Antibody Fv design against a Eucalyptus KH type-2 domain-containing protein

Target, a KH type-2 domain-containing protein from Eucalyptus: MARKVVIDLMTEDNTRKAKARTIATSAATDVISTRYVGERGTMLEVIAERIEADTVVGKIRKEAKLRDAKLISVGDQN

Starting heavy and light chains, each numbered sequentially: VH: EVQLVQSGAEVKKPGESLKISCKGSGYDFTYSFIGWVRQMPGKGLEWMGIIFYLYLNTRYSPSFQGQVTISADKSITTAYLQWSSLKASDTAMYYCARGVYLAGGYKFDLWGQGTLVTVSS VL: DIVMTQTPLSSPVTLGQPASISCRSSQSLSQYYGNYDLSWLQQRPGQPPRLLIYEASKRASGVPDRFSGSGAGTDFTLKISRVEAEDVGVYYCMQTLQVIPTFGGGTKVEIK

This is the structural model for those sequences.
């Protein structure tokens, strides 16, 4: 069963957004898709079979230097 | 100067192993990924899988899972596609491509020249 | 897996006339406002693929402005405003929403 995670990156910086997307796609097990969502495109949606959401957010904060990034939701993708 | 250079054409027999390469130059690979694409004679393009340089993790398309191994060596900026036992049906052109994420998606903007693999008795 | 369906399979075109290629995805390719994970590639005879269009409508570097992409959601179009001899080849759409992309079946453009 696929999981859906939404992370608010709290940035419009395209370079940091791209790094965050690479981190999320690489760090989560069996990622199916990633996309930017929300009106300003500041949220990252990750669809994966398995994902440790807090770990991914931590990597984004540290490695993409997005200290304010935060988990918005975790749920099942149907 | 920014390019992907693939290893040369191969003529092999069924059951032999093979490892072909895709060497990148002229850019920073840290947040890049390399995909492998097969084109069978007279046919369209099909994705085989990708490797991300950041953590050296791979993803395979379902029809290629377990059929090939994708790997990379960061120190020489080279990705590999490998078969443990070739079949005649592996005869095809193989391309590598560099992918990068963008603000609204990702793109494969850099393509290797191709490696022709011929597998025959 | 997202299925990409291209039409037509073959597009014979008189030199200097327009060509139009359609691509439909089995699910929406939407990103945030106005962005779509859809690329178009060109493969000239005997050559590797070349990126033409990304994010549905953005031309890649060095691509002539006679190439344009449009569309939204699940329906996308590549147009060549005036076909030149160098435009002969096979054109593929490709979704890039999923980590593993998928190609359309290709459309052969040829001069009649």
């Amino acid at each position: 069963m696929a999981r859906k995670v939404v992370i608010d990156l709290m940035t419009e910086d395209n370079t940091r957004k791209a790094k965050a997307r690479t981190i999320a796609t690489s760090a989560a097990t069996d990622v199916i898709s990633t996309r930017y969502v929300g009106e300003r495109g500041t949220m990252l949606e990750v669809i994966a079979e398995r994902i440790e959401a807090d770990t991914v957010v931590g990597k984004i904060r540290k490695e993409a230097k997005l200290r304010d990034a935060k988990l918005i939701s975790v749920g099942d993708q149907n | 100067e920014v390019q992907l250079v693939q290893s040369g054409a191969e003529v092999k027999k069924p059951g032999e192993s093979l490892k072909i390469s895709c060497k990148g130059s002229g850019y920073d690979f840290t947040y890049s990924f390399i995909g492998w694409v097969r084109q069978m004679p007279g046919k369209g393009l099909e994705w085989m899988g990708i490797i991300f340089y950041l953590y050296l993790n791979t993803r395979y398309s379902p029809s290629f899972q377990g059929q090939v191994t994708i790997s990379a060596d960061k120190s020489i900026t080279t990705a590999y596609l490998q078969w443990s036992s070739l079949k005649a049906s592996d005869t095809a052109m193989y391309y590598c491509a560099r992918g990068v994420y963008l603000a609204g998606g990702y793109k494969f903007d850099l393509w290797g020249q191709g490696t022709l693999v011929t597998v025959s008795s | 897996d997202i299925v990409m369906t291209q039409t037509p399979l073959s597009s014979p075109v008189t030199l200097g006339q327009p060509a139009s290629i359609s691509c439909r995805s089995s699910q929406s390719l939407s990103q945030y406002y106005g962005n779509y994970d859809l690329s178009w590639l060109q493969q000239r005879p005997g050559q590797p693929p070349r990126l033409l269009i990304y994010e549905a409508s953005k031309r890649a570097s060095g691509v002539p402005d006679r190439f344009s992409g449009s569309g939204a959601g699940t329906d996308f179009t590549l147009k060549i405003s005036r076909v030149e001899a160098e435009d002969v080849g096979v054109y593929y759409c490709m979704q890039t929403l999923q980590v593993i992309p998928t190609f359309g079946g290709g459309t052969k453009v040829e001069i009649k």

Every binding outcome here is computed from a predicted structure, and neither structures nor outcomes are measured.

1. What does heavy Y101E do to a CDR-H3 position that rests against target A18, R21, T22 and T25 and hydrogen-bonds to T25? The predicted effect is negative, so the starting design remains the incumbent. Glutamate gains a salt bridge to target R21 and a hydrogen bond to Y36 but leaves T22 and T25. Those polar links probably cannot replace a ring covering the helix.

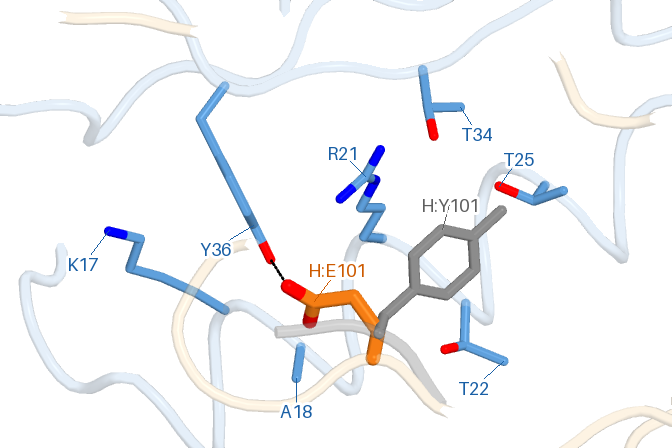
Heavy Y101E near target R21, T25 and Y36, with the old side chain gray, the new one orange and target residues blue. Only one of the repeated predictions is pictured each time, with dashes for its possible hydrogen bonds; some don't hold up in repeat predictions, and the text doesn't count them.

2. Heavy Y55, in CDR-H2, lies against target S26 and A27 and hydrogen-bonds to E63. How does heavy Y55D fare? It is predicted to be damaging and is dropped. Aspartate hydrogen-bonds to target S26 but loses A27 and E63. A negative charge near that glutamate may be the problem.

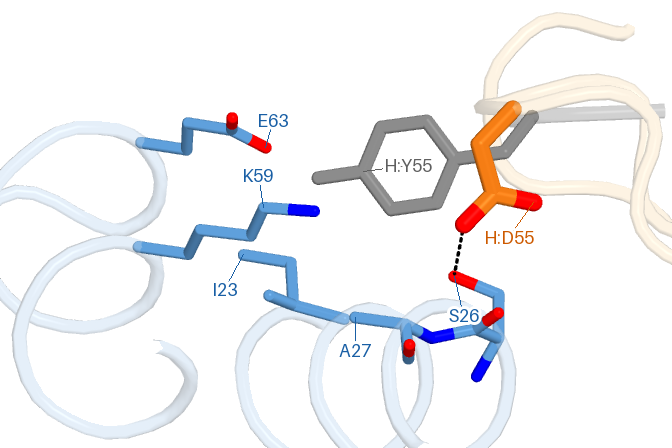
Heavy Y55D beside target S26, A27 and E63.

3. What happens when heavy Y101F removes the hydroxyl that bonds to target T25? The change is predicted to be tolerated, without displacing the incumbent. Phenylalanine still covers target R21, T22 and T25, suggesting that the ring matters more than the hydrogen bond.

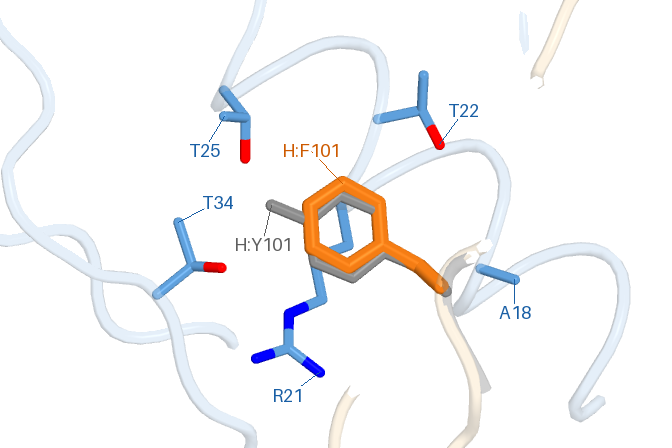
Heavy Y101F beside target R21, T22 and T25.

4. Heavy Y31, in CDR-H1, contacts target K19, T22 and I23, while light V99, in CDR-L3, contacts target T25, V31 and I32. What comes of heavy Y31E + light V99L? The predicted effect is strongly negative, and both are discarded. Glutamate only grazes the helix, and leucine keeps a backbone hydrogen bond to target I32 but stops packing against it. Either loss could be responsible.

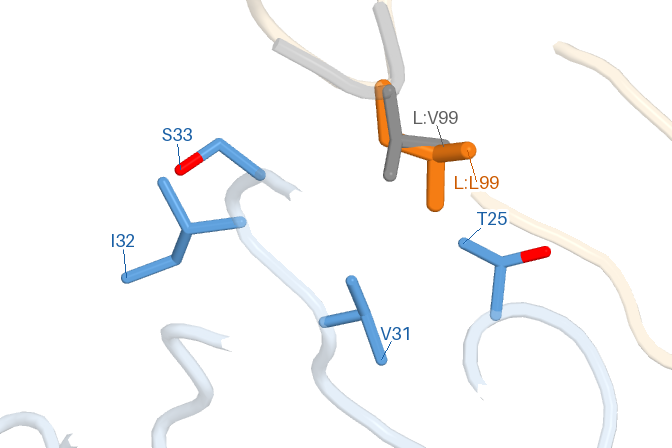
Light V99L beside target T25, V31 and I32.

5. Light Y33, in CDR-L1, only brushes target E39, while heavy Y101 lies along the helix. How does heavy Y101F + light Y33G compare? The pair is predicted to be advantageous and becomes the incumbent. Glycine makes no lasting contact, but heavy L102 gains a backbone hydrogen bond to target R21, and heavy A103 reaches target K17. Since heavy Y101F alone is neutral, glycine likely makes the difference, perhaps by letting neighbouring loops settle.

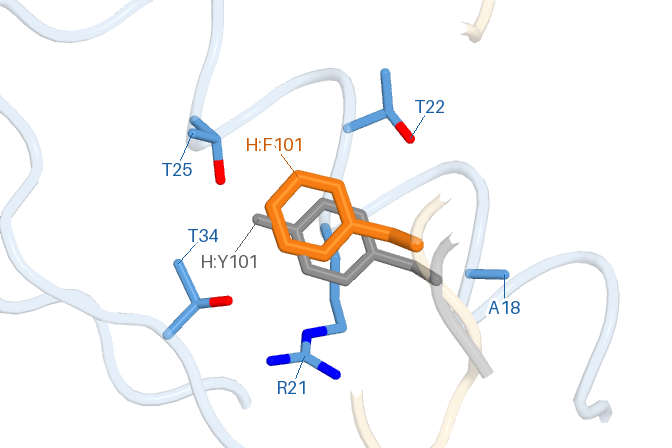
Heavy Y101F with target A18, R21, T22 and T25.

6. Heavy Y106, in CDR-H3, makes only glancing contact with target R21. What does heavy Y106T bring? The predicted effect is strongly positive, and the change joins the incumbent. Threonine also hardly meets the target, though light Q31 gains hydrogen bonds to the backbone of target T34 and Y36, and heavy L54 regains target T22. Removing bulk may help the surrounding loops fit.

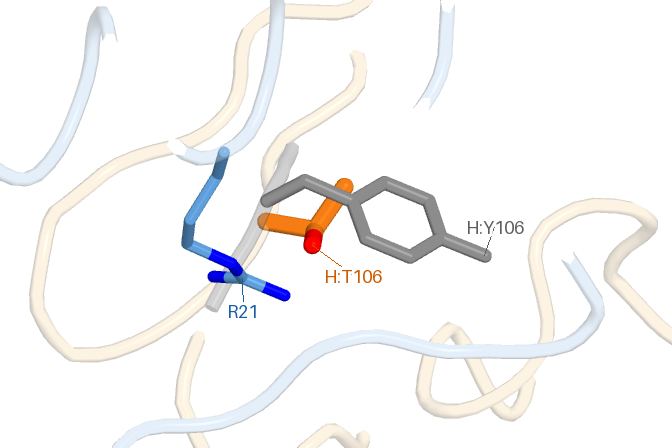
Heavy Y106T beside target R21.

7. Heavy Y55 now touches target S26, A27, K59 and E63. What if heavy Y55G removes its side chain? The predicted effect is neutral, and the incumbent stays. Glycine merely skims target S26, so the ring appears dispensable, and aspartate's earlier penalty probably reflects what it introduces.

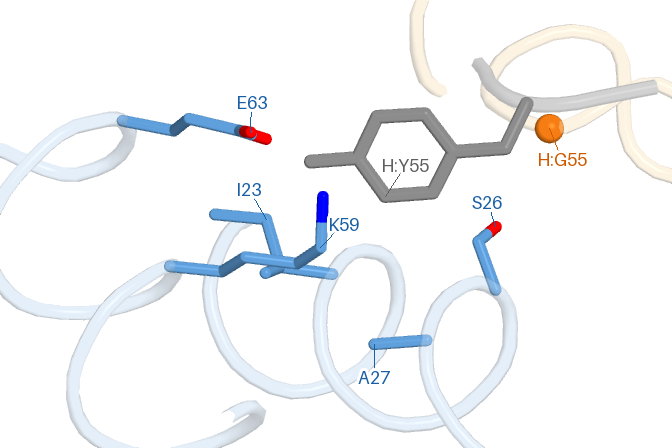
Heavy Y55G beside target S26, A27, K59 and E63.

8. How does heavy Y31W + heavy F101P fare, replacing one ring on target K19, T22 and I23 and another on target R21, T22 and T25? This pair is predicted to be damaging and is set aside. Tryptophan preserves its position's contacts, whereas proline retains only target T22. Proline is the likelier cause, although neither change is tested alone.

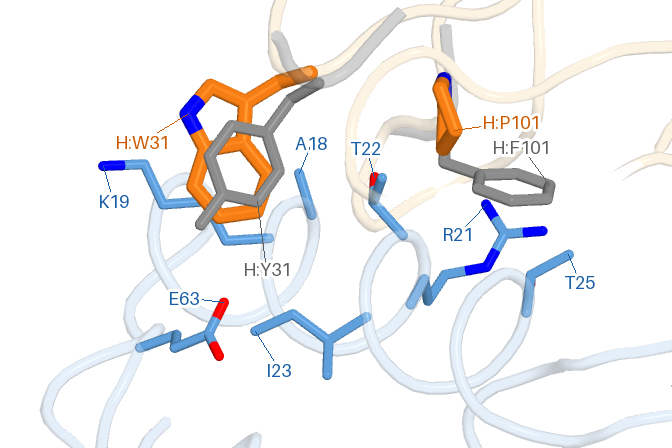
Heavy Y31W + heavy F101P along target K19, R21, T22, I23 and T25.

9. In CDR-H3, the backbone of heavy L102 bonds to target R21, and heavy A103 sits against target N14 and K17. What follows from heavy L102Y + heavy A103V? The incumbent stays, as the predicted effect is negative. Valine keeps alanine's contacts, but tyrosine loses the backbone bond. Larger side chains may shift this stretch of loop.

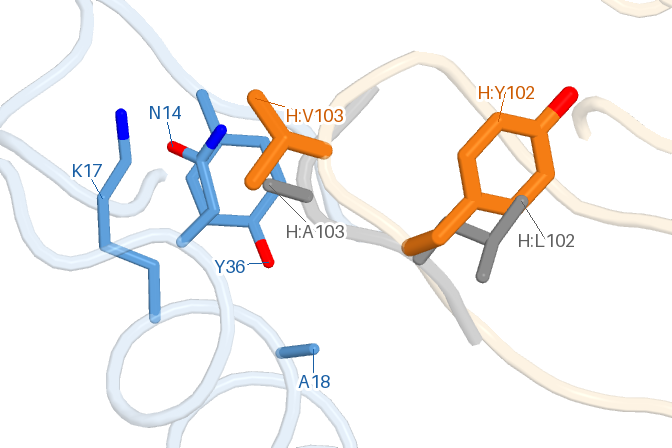
Heavy L102Y + heavy A103V near target N14, K17, A18 and Y36.

10. Neither light T96 nor light I100, both in CDR-L3, steadily touches the target. Does light T96G + light I100L matter? It is predicted to be damaging and is not kept. Both positions remain largely out of contact, while heavy A103 loses target K17 and light Q31 loses its bond to target T34. An indirect effect on loop shape is plausible.

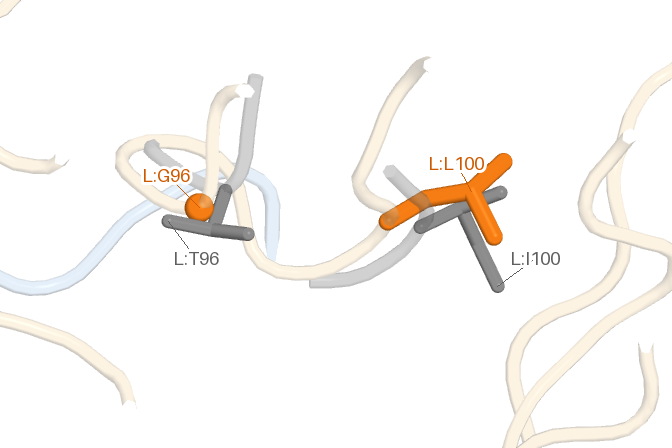
Light T96G + light I100L, with no target residue near enough to draw.

11. Heavy F101 covers target R21, T22 and T25, and light V99 nestles against target T25, V31 and I32. What does heavy F101Y + light V99Y do? The predicted effect is strongly negative, leaving the incumbent in place. Heavy Y101 keeps the ring's contacts, but light Y99, like leucine earlier, loses packing against target I32. Given trial 3, suspicion falls on light V99Y, though it is not isolated.

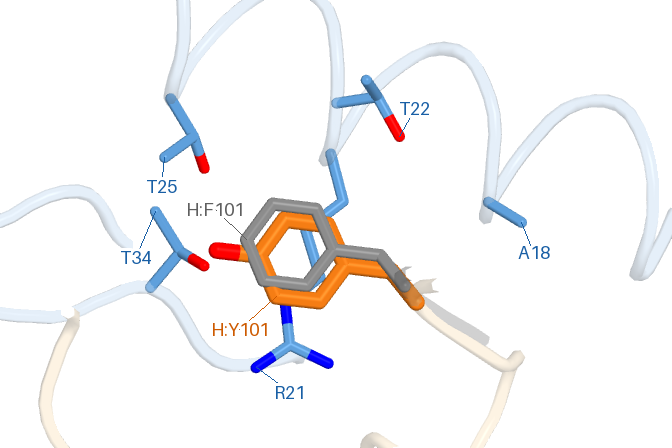
Heavy F101Y beside target R21, T22 and T25.

12. Heavy Y55 spans target S26, A27, K59 and E63, while light S30, in CDR-L1, grazes target R35. How does heavy Y55W + light S30Y turn out? The pair is predicted to be tolerated but is not adopted. Tryptophan adds target I23 and loses the hydrogen bond to E63, while the backbone of light Y30 bonds to target R35. These exchanges may cancel or simply matter little.

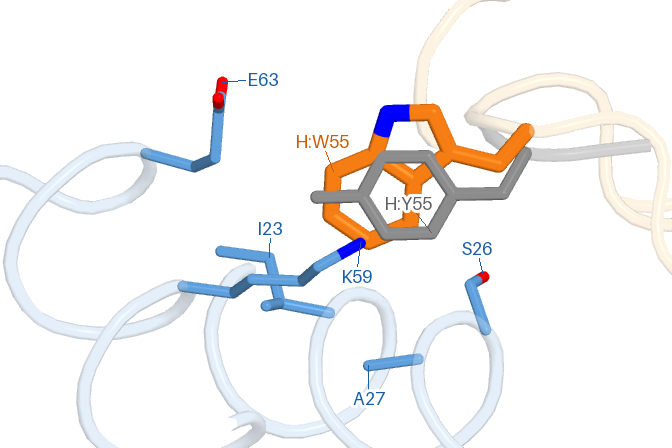
Heavy Y55W beside target I23, S26, A27, K59 and E63.

13. Light G33 has no steady target partner, so what happens when light G33Y restores the original residue? The predicted effect is negative, and glycine stays. Tyrosine finds no partner either, while heavy A103 loses target K17 and light V99 loses target T25. This supports an indirect benefit from glycine.

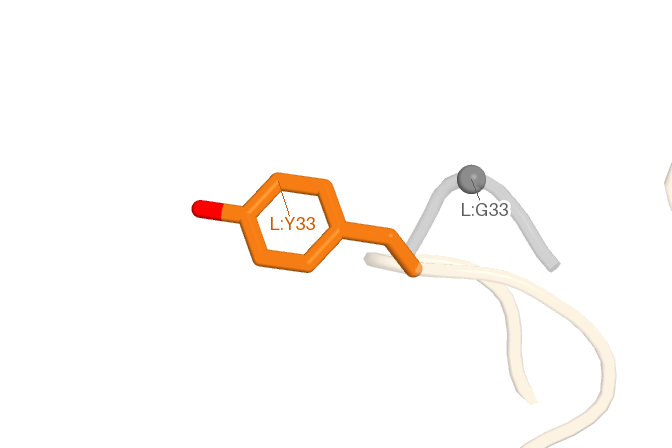
Light G33Y, with no target residue near enough to draw.

14. What does heavy L102D + heavy A103W do to the segment that meets target N14, K17 and R21? It is predicted to be damaging and is dropped. Heavy D102 and G105 both lack the earlier backbone bonds to target R21, and tryptophan keeps only target N14. The new charge or bulk may disturb the loop's placement.

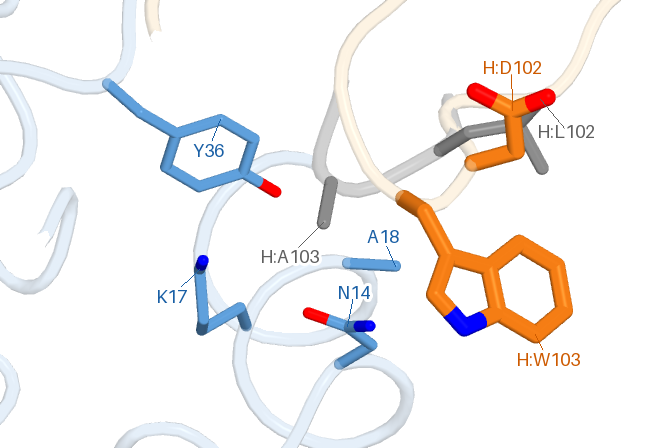
Heavy L102D + heavy A103W near target N14, K17, A18 and Y36.

15. Light S30 brushes target R35, and light Q98, in CDR-L3, skims target I32 and S33. What comes of light S30E + light Q98V? The predicted effect is neutral, so the incumbent holds. Glutamate bonds to target R35 through its backbone, with no salt bridge, and valine rests on target I32. These added contacts seem to offer little.

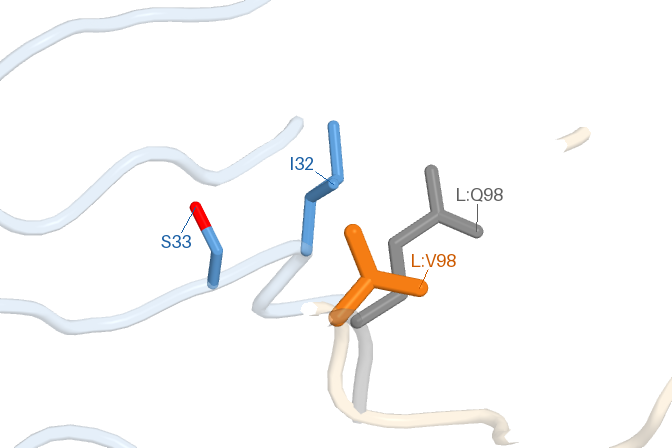
Light Q98V beside target I32 and S33.

16. How does heavy F101T fare in place of the ring on target R21, T22 and T25? The change is predicted to be damaging and is discarded. Threonine retains only target R21, probably because it is too small to span the helix face.

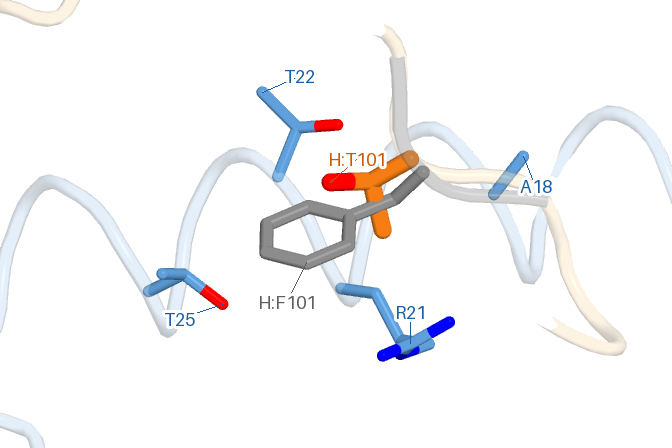
Heavy F101T beside target R21, T22 and T25.

The best design is the incumbent from trial 6, carrying heavy Y101F + heavy Y106T + light Y33G. Its interface is modelled with confidence, and the predicted effect relative to the start is strongly positive.

Final sequences: VH: EVQLVQSGAEVKKPGESLKISCKGSGYDFTYSFIGWVRQMPGKGLEWMGIIFYLYLNTRYSPSFQGQVTISADKSITTAYLQWSSLKASDTAMYYCARGVFLAGGTKFDLWGQGTLVTVSS VL: DIVMTQTPLSSPVTLGQPASISCRSSQSLSQYGGNYDLSWLQQRPGQPPRLLIYEASKRASGVPDRFSGSGAGTDFTLKISRVEAEDVGVYYCMQTLQVIPTFGGGTKVEIK

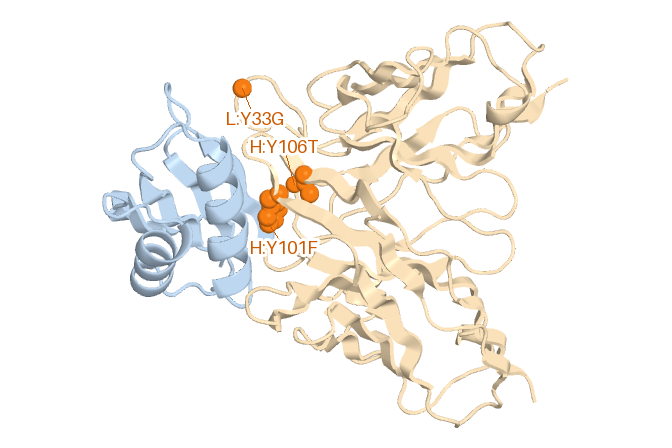
The whole final complex, with the target pale blue, the binder pale orange and side chains that differ from the start as orange spheres.

Against this target, the predictions favor an aromatic ring at heavy 101 over target R21, T22 and T25, with heavy Y31, F52 and L54 supplying further aromatic or hydrophobic cover along the helix. They favor keeping heavy L102 and A103, in a loop whose backbone bonds to target R21. On the target's strands, they favor compact valine at light 99 against target I32, with light Q31 bonding to the backbone of target T34 and Y36.

Small residues are preferred to tyrosine at heavy 106 and light 33, despite little direct contact. Heavy 55 accepts glycine or an aromatic ring, but aspartate is disfavored. The predictions also argue against losing the ring at heavy 101 and, from paired changes only, against enlarging light 99 or heavy 103, placing glutamate at heavy 31, or altering light T96 and I100.